# Substitutions in a nanobody designed against a DUF5615 domain-containing protein

The target is a DUF5615 domain-containing protein.

Target sequence: MKLLLDENLPKRLKADLTPHEVYTVRDLGWNGIKNGELLKLMQKDEFDVLLTFDKNIQYQQNFQKYPLPVLVLNARDNTYLTLSQLVPQIIAVLNGTLQPGGTIVNI

Starting nanobody, numbered sequentially and not by an antibody scheme: QLQLVESGGGLVQAGGSLRLSCTASGSVYSMGWFRQGPGKEREFVAYILWHLDYTYYADSVKGRFTISRDNAKNTLYLQMNSLKSEDTAVYYCAAIDEEDLDRRVWGKGTRVTVSS

Predicted starting complex, target first:
């Protein structure tokens, strides 16, 4: 799958998801683009999933217009040491059936 | 410059087994196996995350294939059991370069043919 990591996620997570094609917002020069415009760009560039630490994205919804799966990483902080503990569960969710809109990923 | 060399491919009867090897010439962050069947796109088979000691597999090979490593030899293995004709492909080793986590490196591939 083609995955986008939101700018609040540690870059090192790219390498942990490597059967997938993974990009960061920074890789694409999309820094500072608001969620609605971001989802539109992702759809145009055929991205499959957004990964984010922004727990409010499910309330800022354009998912009816841009039906894109979003994985919301639920952790104490957004450091690599903390978020890497979610990698097995992220992989499990990606291998399952993904629904448009927010899915909370927990340990 | 990181290089990957695969070996162990060959002809085997359905139900049989093969073991593939991939030796890396330098430091790797992670390694795994992909394959490309006749007229198909390259597909994921199995991967291991070195630092998390975590392995994962494509659904089509779970229970039949086992990925492992030998750190002393800088070598990745794929044990393939209960082989099926649909496993016929060129198998490619892939790695993420520890010196550049954006860089994926591919081996030249090793051919596996499963006959009935």
């Amino acid at each position: 799958m083609k995955l986008l990591l939101d700018e609040n996620l540690p870059k090192r997570l790219k390498a942990d998801l490597t059967p997938h094609e993974v990009y960061t917002v920074r890789d694409l020069g999309w820094n500072g683009i608001k969620n609605g415009e971001l989802l539109k760009l992702m759809q145009k560039d055929e991205f499959d999933v957004l990964l984010t630490f922004d727990k409010n994205i499910q309330y800022q919804q354009n998912f009816q217009k841009y039906p894109l799966p979003v994985l919301v990483l639920n952790a104490r902080d957004n450091t690599y040491l903390t978020l890497s503990q979610l990698v097995p569960q992220i992989i499990a969710v990606l291998n399952g059936t993904l629904q448009p809109g927010g899915t909370i990923v927990n340990i | 410059q990181l290089q990957l060399v695969e070996s162990g491919g060959g002809l085997v009867q359905a139900g049989g087994s093969l073991r593939l090897s991939c030796t890396a010439s330098g430091s790797v962050y992670s390694m795994g196996w992909f394959r490309q069947g006749p007229g198909k796109e390259r597909e994921f088979v199995a991967y291991i995350l070195w630092h998390l000691d975590y392995t994962y597999y494509a659904d089509s090979v779970k229970g039949r294939f086992t990925i492992s490593r030998d750190n002393a030899k800088n070598t990745l293995y794929l044990q393939m059991n209960s082989l099926k004709s649909e496993d016929t492909a060129v198998y490619y080793c892939a790695a993420i370069d520890e010196e550049d986590l954006d860089r994926r490196v591919w081996g030249k591939g090793t051919r596996v043919t499963v006959s009935s």

Every structure, gain, loss and neutral effect described here is computed, not measured.

1. Applied to the starting binder, Y29V is predicted to be highly detrimental to binding. Binder Y29 hydrogen-bonds to target R12, D16 and Y80 and rests against R12 and A15. Valine is short and has no hydroxyl, so it probably cannot reach or satisfy this polar cluster, and the variant cannot be placed reliably on the target. The starting design remains the parent, the best design so far, on which the next trial is built.

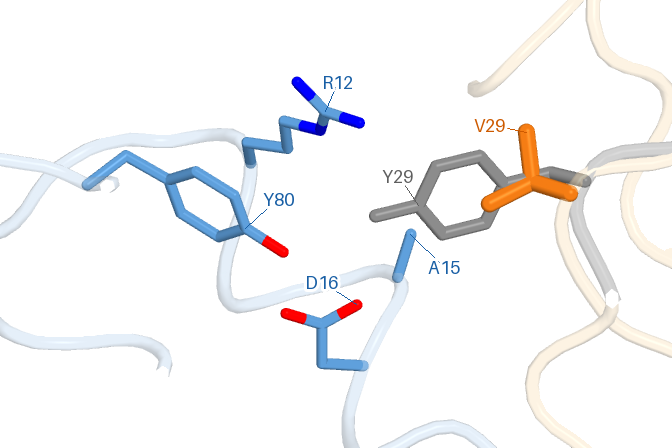
Y29V laid onto the parent's pose near target R12, A15, D16 and Y80, with the old side chain in gray, the new one in orange and target residues in blue. These views use one predicted model apiece and draw its polar contacts as dashes; only those that persist from model to model count as bonds in the text.

2. For the Y29Q/L49K variant, predicted affinity falls steeply relative to the parent. Glutamine can form hydrogen bonds but lacks the rigid ring of binder Y29. Binder L49 lies against target D16, where lysine might form a salt bridge but might also bury its charge unfavorably. No dependable pose emerges, and the effect of L49K cannot be separated from the loss of Y29. Neither substitution is kept.

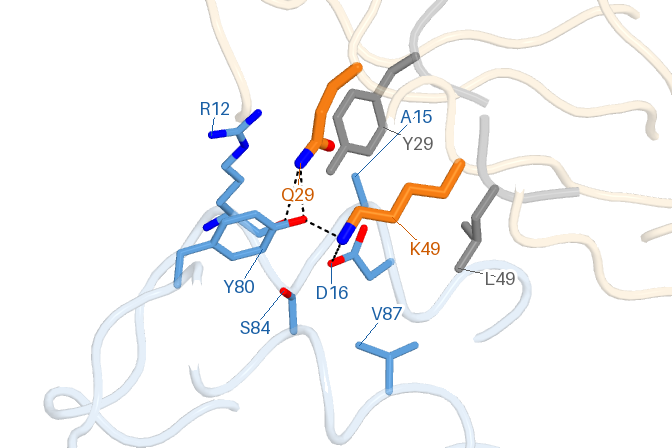
Y29Q/L49K with target R12, A15, D16, Y80, S84 and V87.

3. L52V is expected to leave the binder about as potent as the parent. Binder L52 touches the hydrophobic target V87, whereas the shorter valine makes no lasting contact. Elsewhere, binder F34 and H51 gain packing while Y56, I96 and R104 each lose an interaction, so the changes may offset one another. The parent keeps L52.

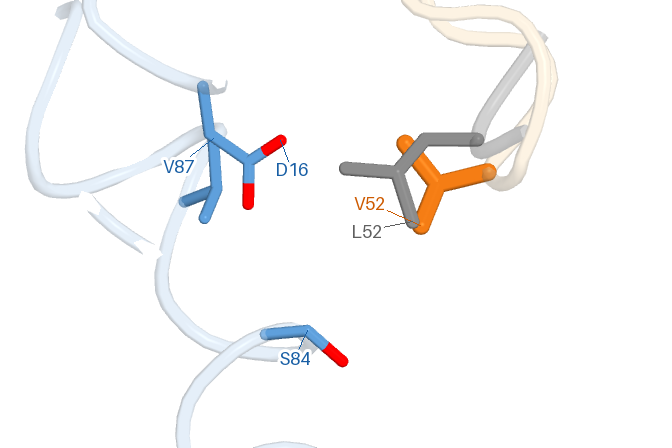
L52V with target D16, S84 and V87.

4. After S30I/L49Y, the binder shows a large loss in computed affinity. Binder S30 has no steady partner in the parent, while L49 sits against target D16. Both replacements add bulk and may crowd the target surface, but the variant's pose is too uncertain to confirm this, and neither substitution is tested alone. Both are discarded.

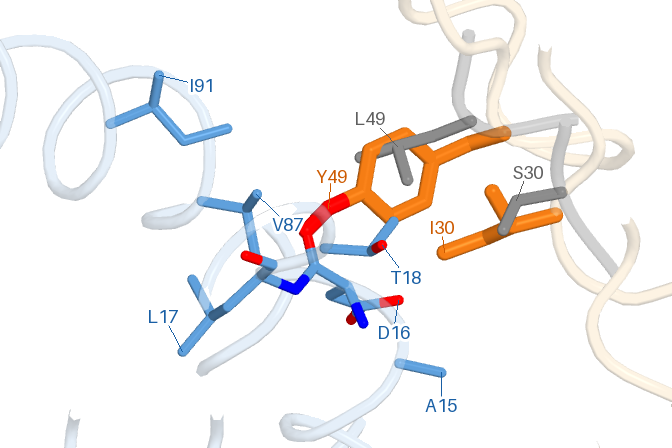
S30I/L49Y with target A15, D16, L17, T18, V87 and I91.

5. The modelled interaction between the target and the H51K variant suffers severely. Binder H51 hydrogen-bonds to target D16 and Y80, partners it shares with binder Y29. With lysine there, no convincing complex is found. A flexible, positive side chain might seem to suit an aspartate, but the site appears to depend on the hydrogen-bond geometry of the compact histidine ring. H51 stays.

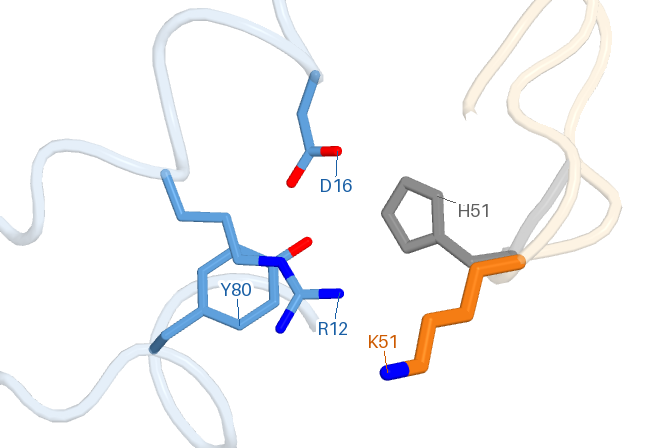
H51K with target R12, D16 and Y80.

6. L52Y: predicted binding deteriorates versus the parent. The leucine that meets target V87 becomes a larger ring with a polar tip, and the binder's placement becomes uncertain. Since valine is tolerated here, the position seems to accept a smaller aliphatic side chain more readily than a bulky aromatic one. The parent is unchanged.

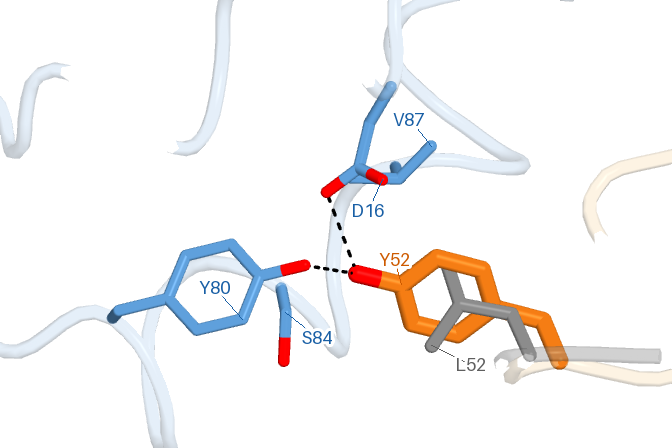
L52Y with target D16, Y80, S84 and V87.

7. Applied to the parent, W50F/Y54F is predicted to be beneficial for binding. Binder position 50 has no persistent target contact with either ring. Binder F54 packs against target P88 and I91 as the tyrosine does, while binder Y29 loses its packing on target R12. Removing a hydroxyl may suit the nonpolar proline and isoleucine, but the gain cannot be assigned to either substitution alone. The double variant becomes the parent.

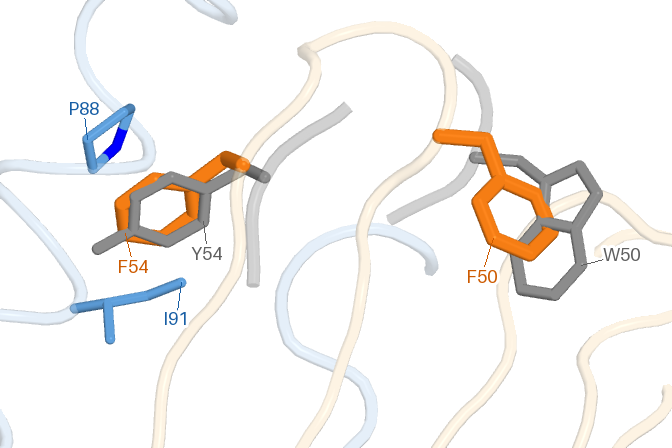
W50F/Y54F with target P88 and I91.

8. For the V28T variant, computed affinity stays level with the new parent. Neither valine nor the similarly shaped threonine engages the target steadily, which probably explains why the added hydroxyl matters little, even next to binder Y29. The substitution is not carried forward.

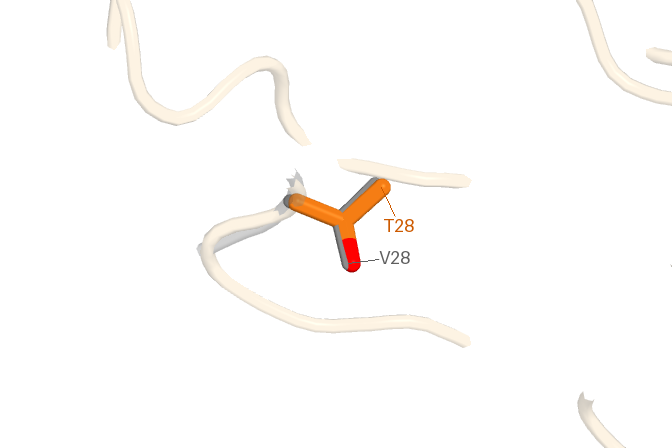
V28T, with no target residue near enough to draw.

9. E98D is expected to leave the binder as potent as the parent. The side chain loses one methylene group and keeps its negative charge. Neither acid has a regular partner on the target, so there is apparently little to disturb. The parent retains E98.

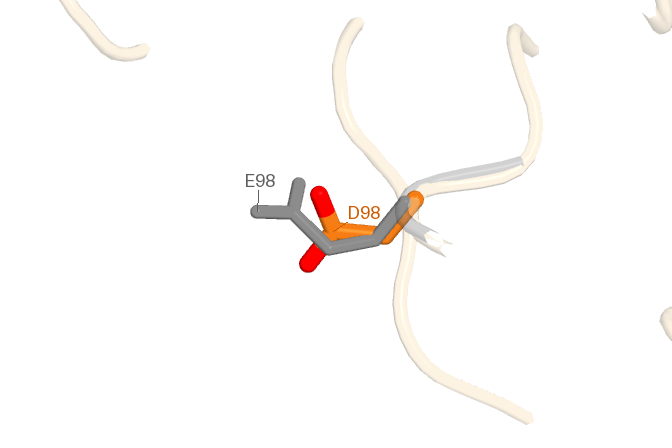
E98D, with no target residue in drawing range.

10. After L101Q, the binder shows a loss in predicted affinity. In this parent, binder L101 packs against target R12, whereas glutamine only grazes R12 and A15. Binder Y29 also loses its hydrogen bond to target R12. Arginine has an aliphatic stem beneath its charged tip, and leucine probably covers such a surface better than a polar amide does. L101 is retained.

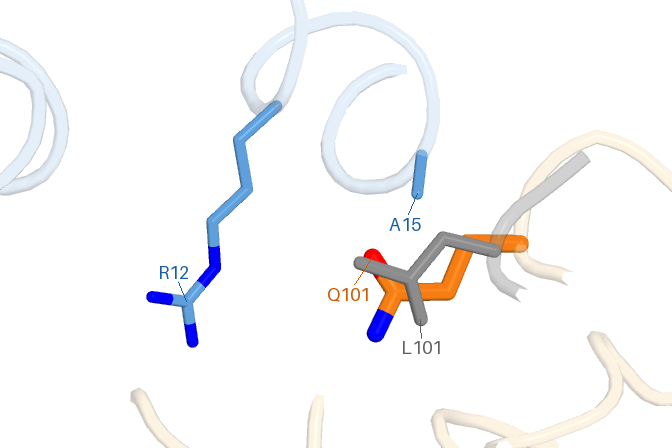
L101Q with target R12 and A15.

11. The modelled interaction between the target and the E99D variant is essentially unaffected. Binder position 99 forms no lasting target contact before or after the change, and its charge is conserved, so side-chain length seems unimportant here. The parent stands.

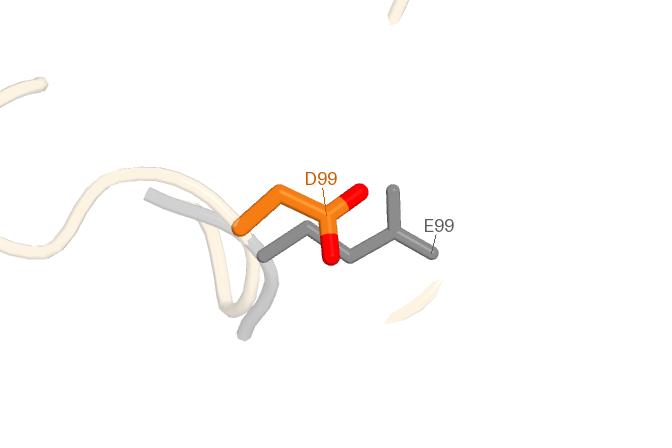
E99D, with no target residue close enough to show.

12. T55S: predicted binding improves greatly over the parent. Neither threonine nor serine at this binder position contacts the target steadily. Elsewhere, binder F34 gains packing on target T18, and binder I96 on target A15. Binder Y56 loses contact with target P19, and binder D102 loses its salt bridge to target K11. Removing a methyl group between binder F54 and Y56 may let that strand settle differently, although the contacts do not explain the size of the gain. This variant becomes the parent.

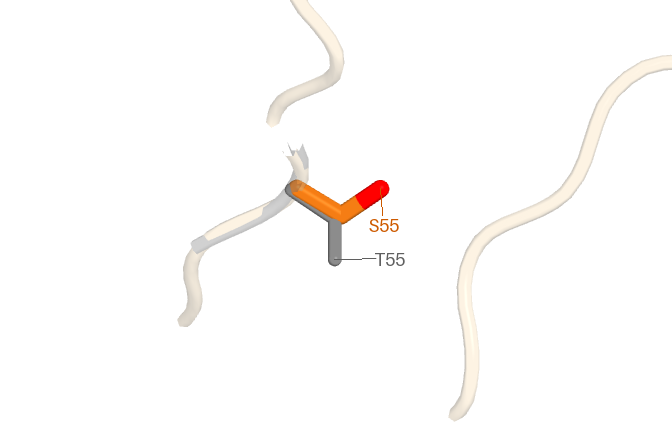
T55S, with no target residue near enough to draw.

13. Applied to the parent that now carries S55, E99D is predicted to be neutral for binding. Binder position 99 still has no stable target partner. Binder D102 regains its salt bridge to target K11, and binder R104 gains packing on target T18, which shows that additional contacts need not raise computed affinity. E99D is not adopted.

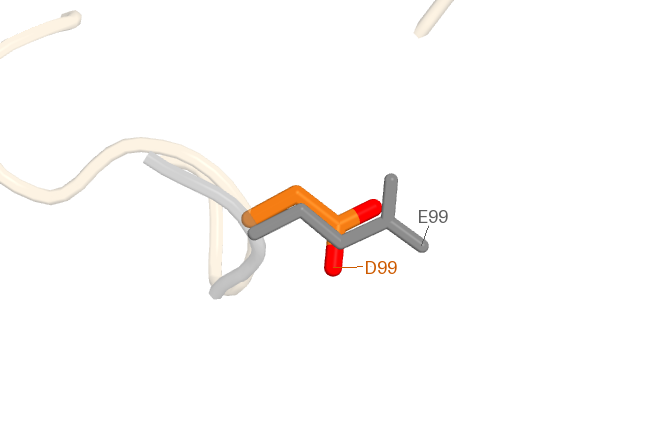
E99D, with no target residue in drawing range.

14. For the F54V/L101I variant, predicted affinity falls sharply. Binder F54 spans target P88 and I91, but valine reaches only P88. Binder L101 now covers target R12 and A15, but isoleucine meets only R12. Binder F34 also loses target T18 and P19, and binder Y56 loses its hydrogen bond to the T18 backbone, although the salt bridge from binder D102 to target K11 returns. The two β-branched replacements probably cover their nonpolar patches less fully, but their separate effects are unknown. Neither is kept.

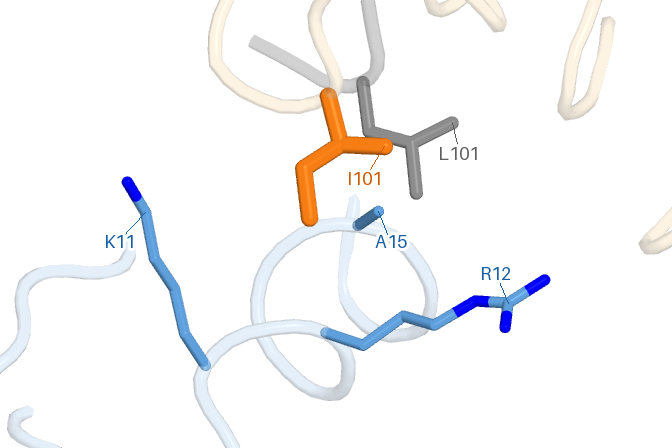
The L101I substitution with target K11, R12 and A15.

15. S30R/L101E is expected to render the binder far less potent than the parent. Binder S30 only brushes target A15, L101 lies against target R12 and A15, and the variant yields no trustworthy pose. Arginine may be too large for position 30. Glutamate could in principle pair with target R12, but, like glutamine, it gives up leucine's hydrophobic surface. Either substitution or both could be responsible, and the parent stands.

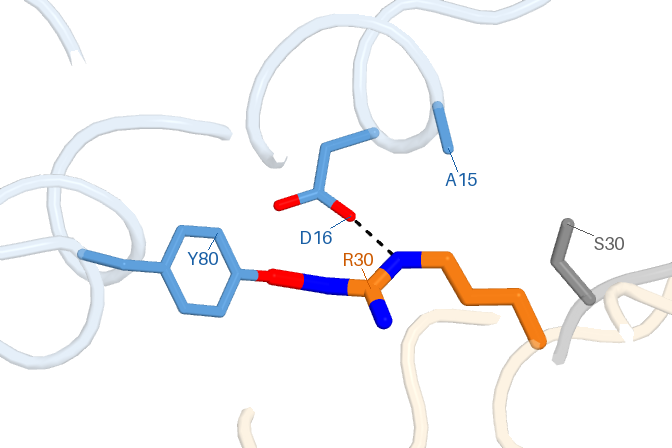
The S30R substitution with target A15, D16 and Y80.

16. After E98D, the binder shows parity with the current parent in computed affinity. As in the earlier background, neither acid at binder position 98 holds a contact with the target. The substitution is left out.

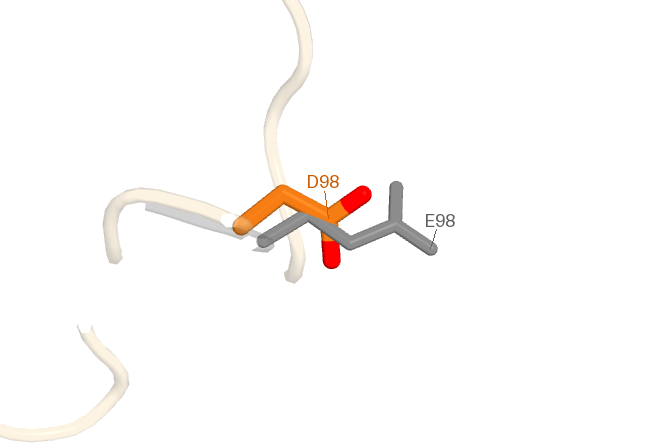
E98D, with no target residue close enough to show.

The best design overall is W50F/Y54F/T55S, from trial 12. It is predicted to bind far better than the starting nanobody, and its interface is modelled with confidence.

Final sequence: QLQLVESGGGLVQAGGSLRLSCTASGSVYSMGWFRQGPGKEREFVAYILFHLDFSYYADSVKGRFTISRDNAKNTLYLQMNSLKSEDTAVYYCAAIDEEDLDRRVWGKGTRVTVSS

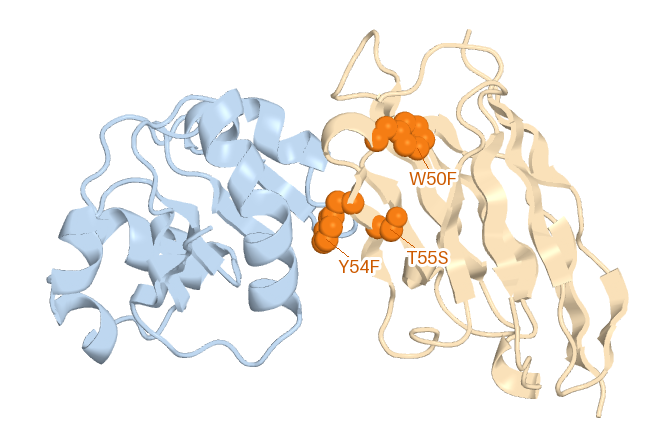
The whole final complex, with the target in pale blue, the binder in pale orange and the side chains that differ from the start as orange spheres.

For this target, the predictions favor a binder that combines precise hydrogen bonding with well-fitted hydrophobic packing. At the polar cluster, binder Y29 bonds to target R12, D16 and Y80, and binder H51 to D16 and Y80. Both positions appear to need their hydrogen-bonding rings. The favored packing residues are leucine at binder position 49 against target D16, leucine or valine at 52 near target V87, an aromatic ring at 54 across target P88 and I91, and leucine at 101 over target R12 and A15. Binder F34, F44, Y47, Y56 and R104 surround the target loop at T18 and P19, and binder I96 meets target A15, though no trial tests these positions.

The predictions also favor serine at binder position 55 and the F50/F54 pair, even though positions 50 and 55 make no steady target contact. Conservative changes at 28, 98 and 99 offer nothing, and the salt bridge to target K11 appears dispensable. The changes to avoid are replacing Y29 or H51, putting tyrosine at 52 and making 101 polar. Bulk at 30, bulk or charge at 49, and β-branched residues at 54 and 101 are also disfavored, although that evidence comes only from paired substitutions.